# Side-chain changes in a nanobody designed against propanediol dehydratase

The target is propanediol dehydratase from Enterococcus.

Target sequence: MELELNVRPVVLIYHDNRSSTEDIQFVLYGMEEEKIPYSLEQKNFSTATEAAYVAANTSSLNVGIGYVNNEVVLHYKNLAPETPYQSIQRVVTCPPLILKNFGGNAARLVKGVPFKSIDPMEVKA

Starting nanobody, numbered sequentially: DVQLVESGGGLVHPGGSLRLSCAASGRTSSILTMGWFRQAPGKDREFVAAISLLVGRTYYADSVQGRFTISRDNDKNSVYLQMNSLKPEDTAVYYCAAARGWSADFYEEDVAYWGRGTQVTVSS

Structure prediction before any mutation:
């Protein structure tokens, strides 16, 4: 209901200049599958958690993702900065279905519905 | 950074067809959506069609649904607009547009990069 001055509501994704957006393509696929819009922006943060926190506090959907130092983090505006919802270490070698579920969870956070598992022992890809 | 180059515009009689091309160059790995807008003389620029480069899902304005088809060739970093059953109302400058994200409704505010435009004229 608040006036947004034509700002488009998206999940905001911050990545640094050393992190290839191709590494997180399945995260993006998960969000598109859940039909939640997203936008990528290159910004340099020292950690994925910091990037995700700032993204969440910038996004009008209150959900942010940070991809820094081979780590992707899902954050939300009302959480403590150091306690994000989810993180994945070693993104480059992560199974595609785990990354896709992570992206789906960003969308599910927007929708207010339960998360999918990102535990490799629980997910059979 | 990213440059978009349109081609394929021209003059055609009503009922005819044209195929527009847009080639992207430069730092294209962050481009997730490409599409077309158009601007007729004296009117605001309006959305025509878009395609997700990741998933391939397509989106059309109501005024062109069923007559225009957008497609992609990711190997060439290109998108195409096949325009059939052209009407005088389709006369406009057609602009290629690219975004660093995705949305089900593609607005001008989403666009990060614009092409120079190519003229399409539909006349008797």
């Amino acid at each position: 209901m608040e006036l947004e001055l034509n700002v488009r509501p998206v999940v905001l994704i911050y990545h640094d200049n050393r992190s290839s957006t191709e590494d997180i393509q399945f995260v993006l696929y998960g969000m598109e599958e859940e039909k939640i819009p997203y936008s990528l922006e290159q910004k340099n943060f020292s950690t994925a958690t910091e990037a995700a926190y700032v993204a969440a506090n910038t996004s009008s959907l209150n959900v942010g993702i940070g991809y820094v130092n081979n780590e992707v983090v899902l954050h939300y505006k009302n959480l403590a900065p150091e306690t994000p919802y989810q993180s994945i270490q070693r993104v480059v070698t992560c199974p595609p279905l785990i990354l896709k579920n992570f992206g789906g969870n960003a969308a599910r956070l927007v929708k207010g519905v339960p998360f999918k598992s990102i535990d490799p022992m629980e997910v059979k890809a | 950074d990213v440059q978009l180059v349109e081609s394929g515009g021209g003059l055609v009689h009503p009922g005819g067809s044209l195929r527009l091309s847009c080639a992207a160059s430069g730092r294209t790995s962050s481009i997730l959506t490409m599409g077309w807008f158009r601007q007729a003389p004296g009117k605001d620029r309006e959305f025509v069609a878009a395609i997700s480069l990741l998933v391939g899902r397509t989106y059309y304005a109501d005024s062109v649904q069923g007559r225009f088809t957008i497609s992609r060739d990711n190997d060439k970093n290109s998108v195409y607009l096949q325009m059939n059953s052209l009407k005088p109302e389709d006369t406009a400058v057609y602009y290629c547009a690219a975004a660093r994200g995705w949305s089900a409704d593609f607005y001008e505010e989403d666009v990060a990069y614009w092409g120079r435009g190519t003229q399409v004229t539909v006349s008797s």

All structures and binding effects here are model predictions, and experiments might show something different.

## Mutant 1: I31L, R100L, A104P, D110L

In the nanobody's CDR3, R100 hydrogen-bonds to the backbone of target L40, and D110 forms a salt bridge with target R8. Binder I31 and A104 make no lasting contact.

The mutant comes out ahead in the prediction and is carried forward. P104 rests against target K35 and P37, L100 keeps the backbone-to-backbone bond, and the salt bridge is lost. Proline may help by adding packing and stiffening the loop, though its effect is not isolated.

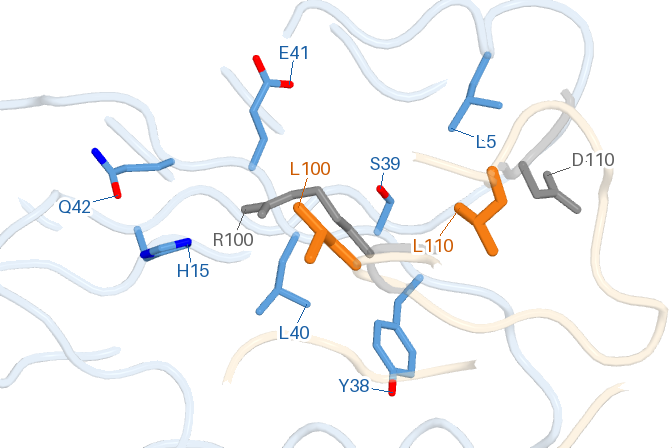
R100L and D110L near target Y38, S39 and L40, with old side chains gray, new ones orange and target residues blue. Only one of the repeated predictions is pictured each time, with dashes for its possible hydrogen bonds; the text counts only contacts that most of the models share.

## Mutant 2: A99Q, G101I

Binder A99 has no stable partner, and G101 only grazes target Y38 and S39.

The calculation favors the pair, making this the best design so far. The nanobody shifts, losing the bond between its L100 and target L40, while I101 packs against target L3, R8, V10 and S39. Q99 finds no partner, so the likelier explanation is that isoleucine covers surface that glycine leaves bare.

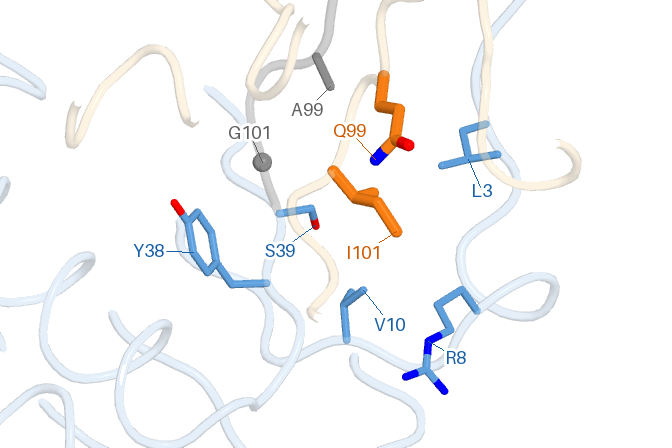
G101I and A99Q, with target L3, R8, V10 and S39.

## Mutant 3: R57I, Y113F

R57 in CDR2 lies against target Y29 and E32, with a hydrogen bond to the first and a salt bridge to the second. Binder Y113 makes no lasting contact.

The prediction is essentially unchanged, and neither change is kept. I57 still packs against both residues, suggesting that arginine's charge is dispensable here.

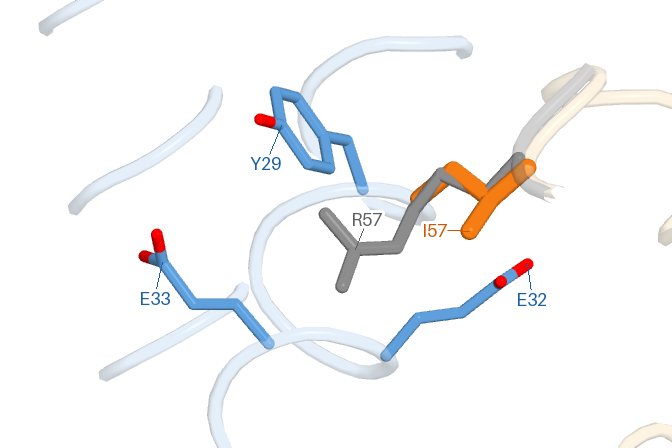
R57I beside target Y29 and E32.

## Mutant 4: V55I, S103N, P104Y, L110Y

Binder V55 sits against L28, Y29 and E32 on a target helix. In CDR3, S103 hydrogen-bonds to target R8, L110 touches that same arginine, and P104 meets target K35 and P37.

This mutant comes out far behind the best design so far. I55 reaches target Q25 and N103 meets P37, but Y104 lacks proline's contact with P37, and binder I101 loses target S39. The larger side chains may fit poorly together.

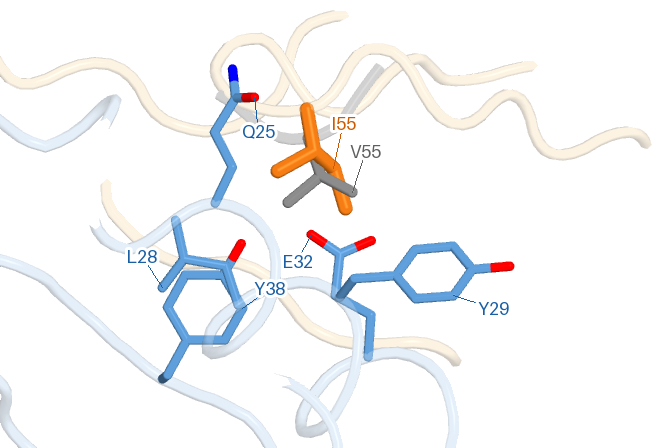
V55I among target Q25, L28, Y29 and E32.

## Mutant 5: Y59R, W102H

Binder Y59 hydrogen-bonds to target E32. W102 in CDR3 spreads across target E32 and K35 through Y38, pairing its backbone with that of Y38.

The calculation strongly disfavors the mutant and cannot place it reliably, so its contacts are unknown. Histidine is smaller and more polar than tryptophan and plausibly cannot fill the same site, although Y59R may contribute.

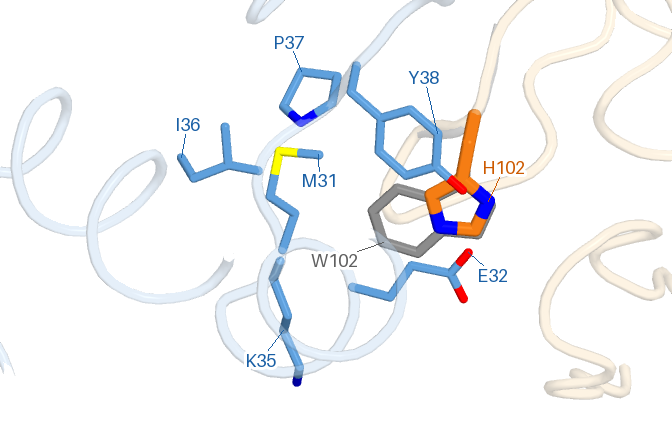
W102H, with target E32, K35, I36, P37 and Y38.

## Mutant 6: Q99A, L100K, P104A, L110D

In CDR3, Q99 has no stable partner, L100 brushes target L3 and S39, P104 covers target K35 and P37, and L110 leans on target R8.

The combination falls behind in the prediction and is dropped. D110 regains the salt bridge, but A104 does not reach target P37, and binder I101 loses target S39. Poorer loop packing may outweigh the restored charge pair.

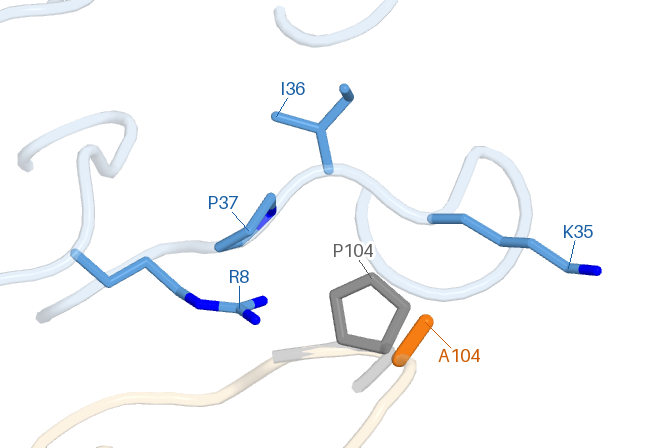
P104A near target K35 and P37.

## Mutant 7: L32I, L110D

L32 in CDR1 lies along the target strand at Y38, S39 and L40, while binder L110 touches target R8.

Favored by the calculation, this becomes the best design so far. I32 keeps target Y38 and L40, D110 forms its salt bridge, and binder S103 and Y107 gain packing on target P37 and R8, respectively. Aspartate probably complements the positive arginine better than leucine does, though mutant 6 shows that it guarantees no gain.

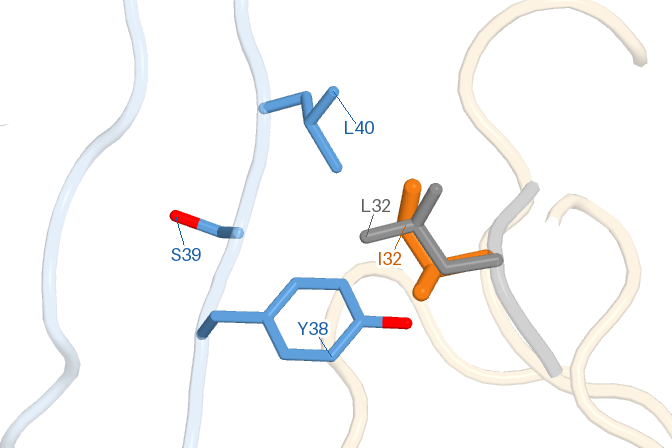
L32I against target Y38, S39 and L40.

## Mutant 8: L54S, S103Q

Binder L54 lies against target L28 and L40, and binder S103 touches target P37.

The prediction puts this pair far behind. Q103 keeps the P37 contact, but S54 only skims the target, and binder I101 and Y107 lose packing. A small polar serine is probably a poor match for two leucines.

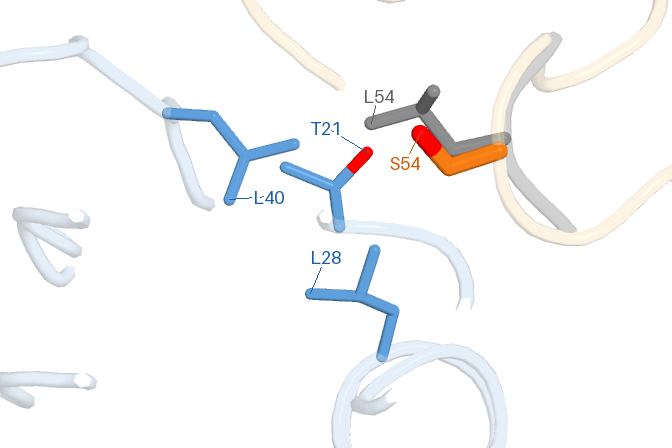
L54S, with target T21, L28 and L40.

## Mutant 9: S52V, L100T

S52 in CDR2 hydrogen-bonds to target E32, whereas binder L100 just brushes target S39.

These changes are heavily disfavored. T100 remains peripheral, but V52 has no hydroxyl to offer E32, and binder V55 and R57 stop packing against that glutamate. Losing the serine is the likelier cause, despite a new salt bridge from R57.

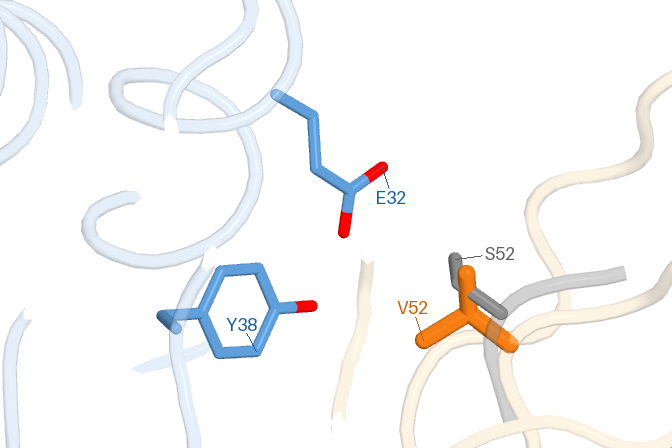
S52V beside target E32 and Y38.

## Mutant 10: V55L, D110K

Binder V55 packs against the target helix and has a backbone hydrogen bond with its Q25. Binder D110 pairs with target R8.

The mutant trails by a wide margin in the prediction. K110 loses the salt bridge, as expected for a charge reversal. L55 stays on the helix, but the Q25 bond disappears, as does the bond from binder S52 to target E32. Either change could be responsible.

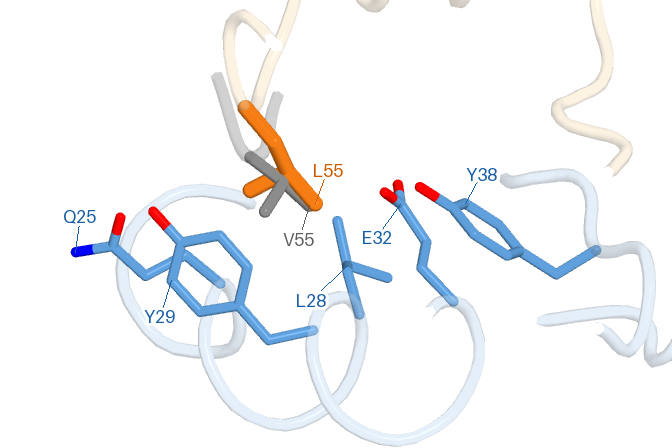
V55L among target Q25, L28, Y29 and E32.

## Mutant 11: I32L, V55L

Binder I32 contacts target Y38 and L40, and binder V55 contacts target L28, Y29 and E32.

The calculation strongly disfavors this combination. L32 regains target S39, but binder L54 loses target L40 and binder W102 loses target I36. Since earlier favored designs contain L32, suspicion falls on L55, which may displace its neighbors.

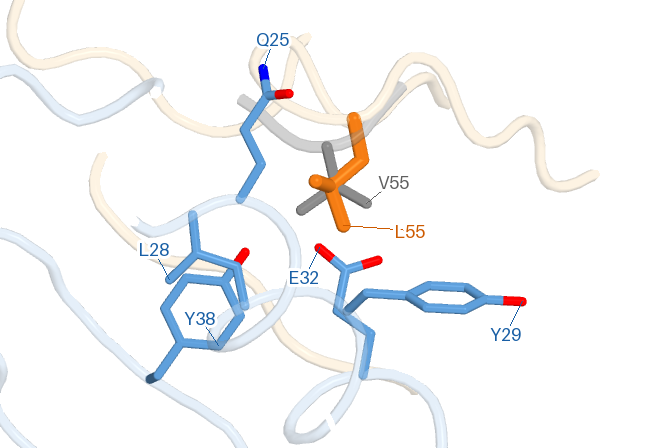
V55L, with target L28, Y29, E32 and Y38.

## Mutant 12: Y59R, Y107D

Of these binder tyrosines, Y59 hydrogen-bonds to target E32 and Y107 lies against target R8.

The pair comes out behind. Although both new charges look complementary, R59 finds no stable partner and D107 hardly reaches R8. Opposite charge apparently cannot replace a well-placed side chain.

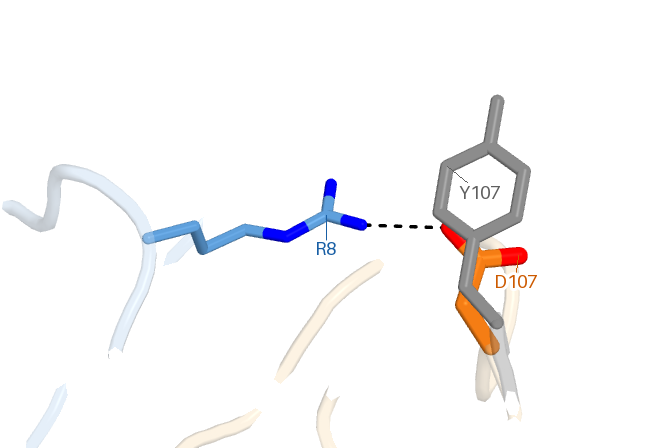
Y107D near target R8.

## Mutant 13: V55L, W102F

Binder V55 rests on the target helix, while binder W102 spans target E32, K35, I36 and Y38.

This mutant lands far behind in the prediction. F102 keeps the backbone bond but misses target K35 and I36. L55 stays on the helix, while neighboring L54 loses both target leucines. The smaller ring may be costly, but V55L also accompanies large setbacks without it.

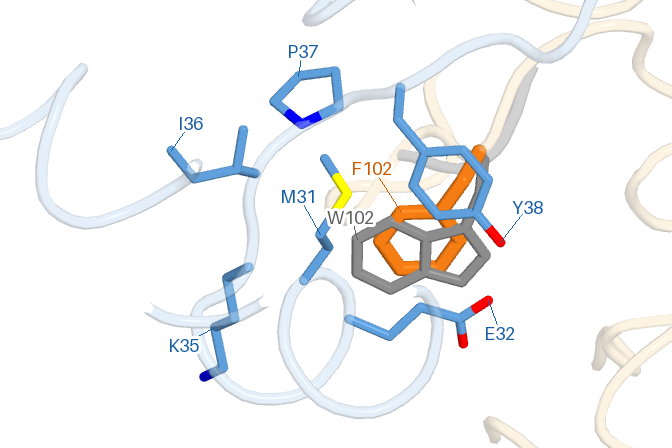
W102F, with target E32, K35, I36 and Y38.

## Mutant 14: S52F, Y59F

Binder S52 and Y59 both hydrogen-bond to target E32.

The double change is strongly disfavored, and no trustworthy binding arrangement emerges. Contacts therefore offer no explanation, but removing both hydroxyls and putting a ring in serine's place could spoil the fit around the glutamate.

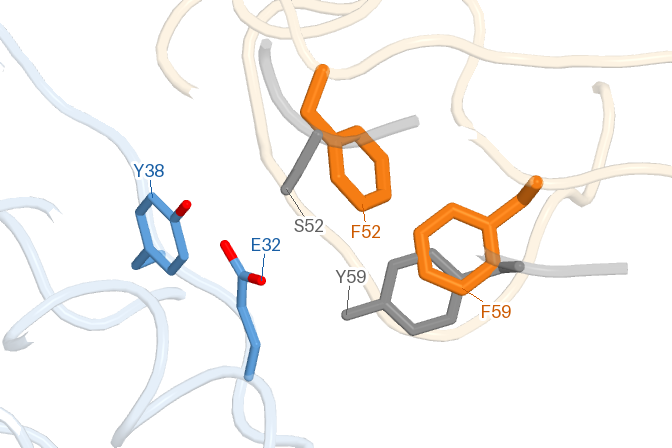
S52F and Y59F near target E32 and Y38.

## Mutant 15: L54F, R57P

In CDR2, L54 touches target L28 and L40, and R57 lies along target Y29 and E32.

The calculation places this mutant far behind the best design so far. F54 keeps leucine's partners and adds target T21, while P57 only grazes target E32. Proline may distort the loop as well as remove packing, or phenylalanine may be too bulky.

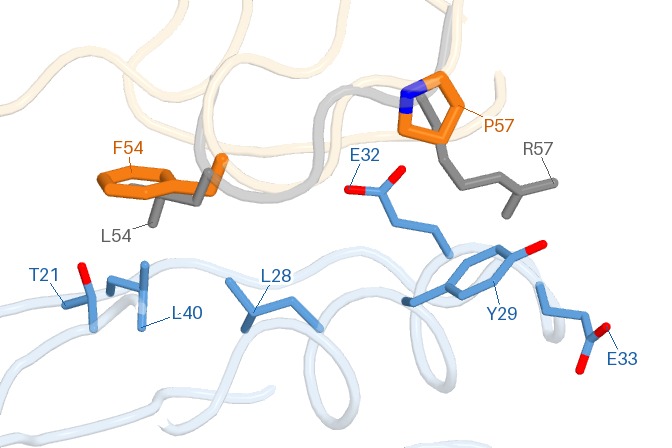
L54F and R57P, with target T21, L28, Y29, E32 and L40.

## The final design

Mutant 7 is the best overall and comes out far ahead of the start, with a confidently predicted interface. It carries I31L, L32I, A99Q, R100L, G101I and A104P.

Final sequence: DVQLVESGGGLVHPGGSLRLSCAASGRTSSLITMGWFRQAPGKDREFVAAISLLVGRTYYADSVQGRFTISRDNDKNSVYLQMNSLKPEDTAVYYCAAQLIWSPDFYEEDVAYWGRGTQVTVSS

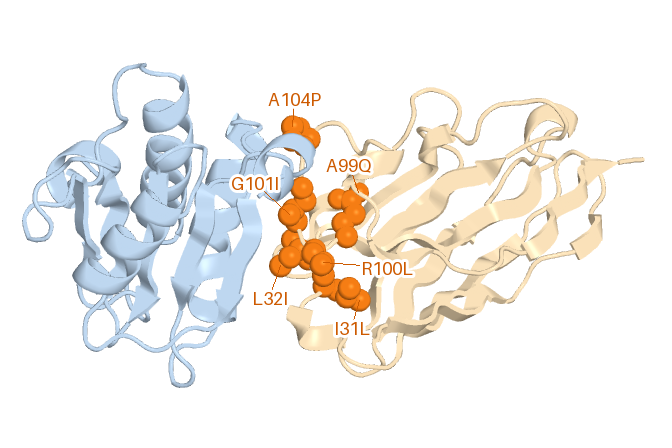
The final complex, with the target pale blue, the binder pale orange and side chains that differ from the start as orange spheres.

## What this target wants from a binder

Every mutant combines changes, so preferences at single positions are inferences. In CDR3, the predictions favor isoleucine at 101 against target R8, V10 and S39, tryptophan at 102 across target E32, K35, I36 and Y38, and proline at 104 against target K35 and P37. Target R8 is well served by an aromatic ring at binder 107 and an acid at 110.

In CDR1 and CDR2, they favor closely fitted aliphatic side chains: I32 on the target strand, L54 against target L28 and L40, and compact V55 on the helix. Hydroxyls at binder 52 and 59 suit target E32, while binder 57 seems to need packing more than charge.

The predictions argue against combinations that enlarge binder V55, shrink W102, remove those hydroxyls, make 54 small and polar or aromatic, or place proline at 57 or a positive charge at 110.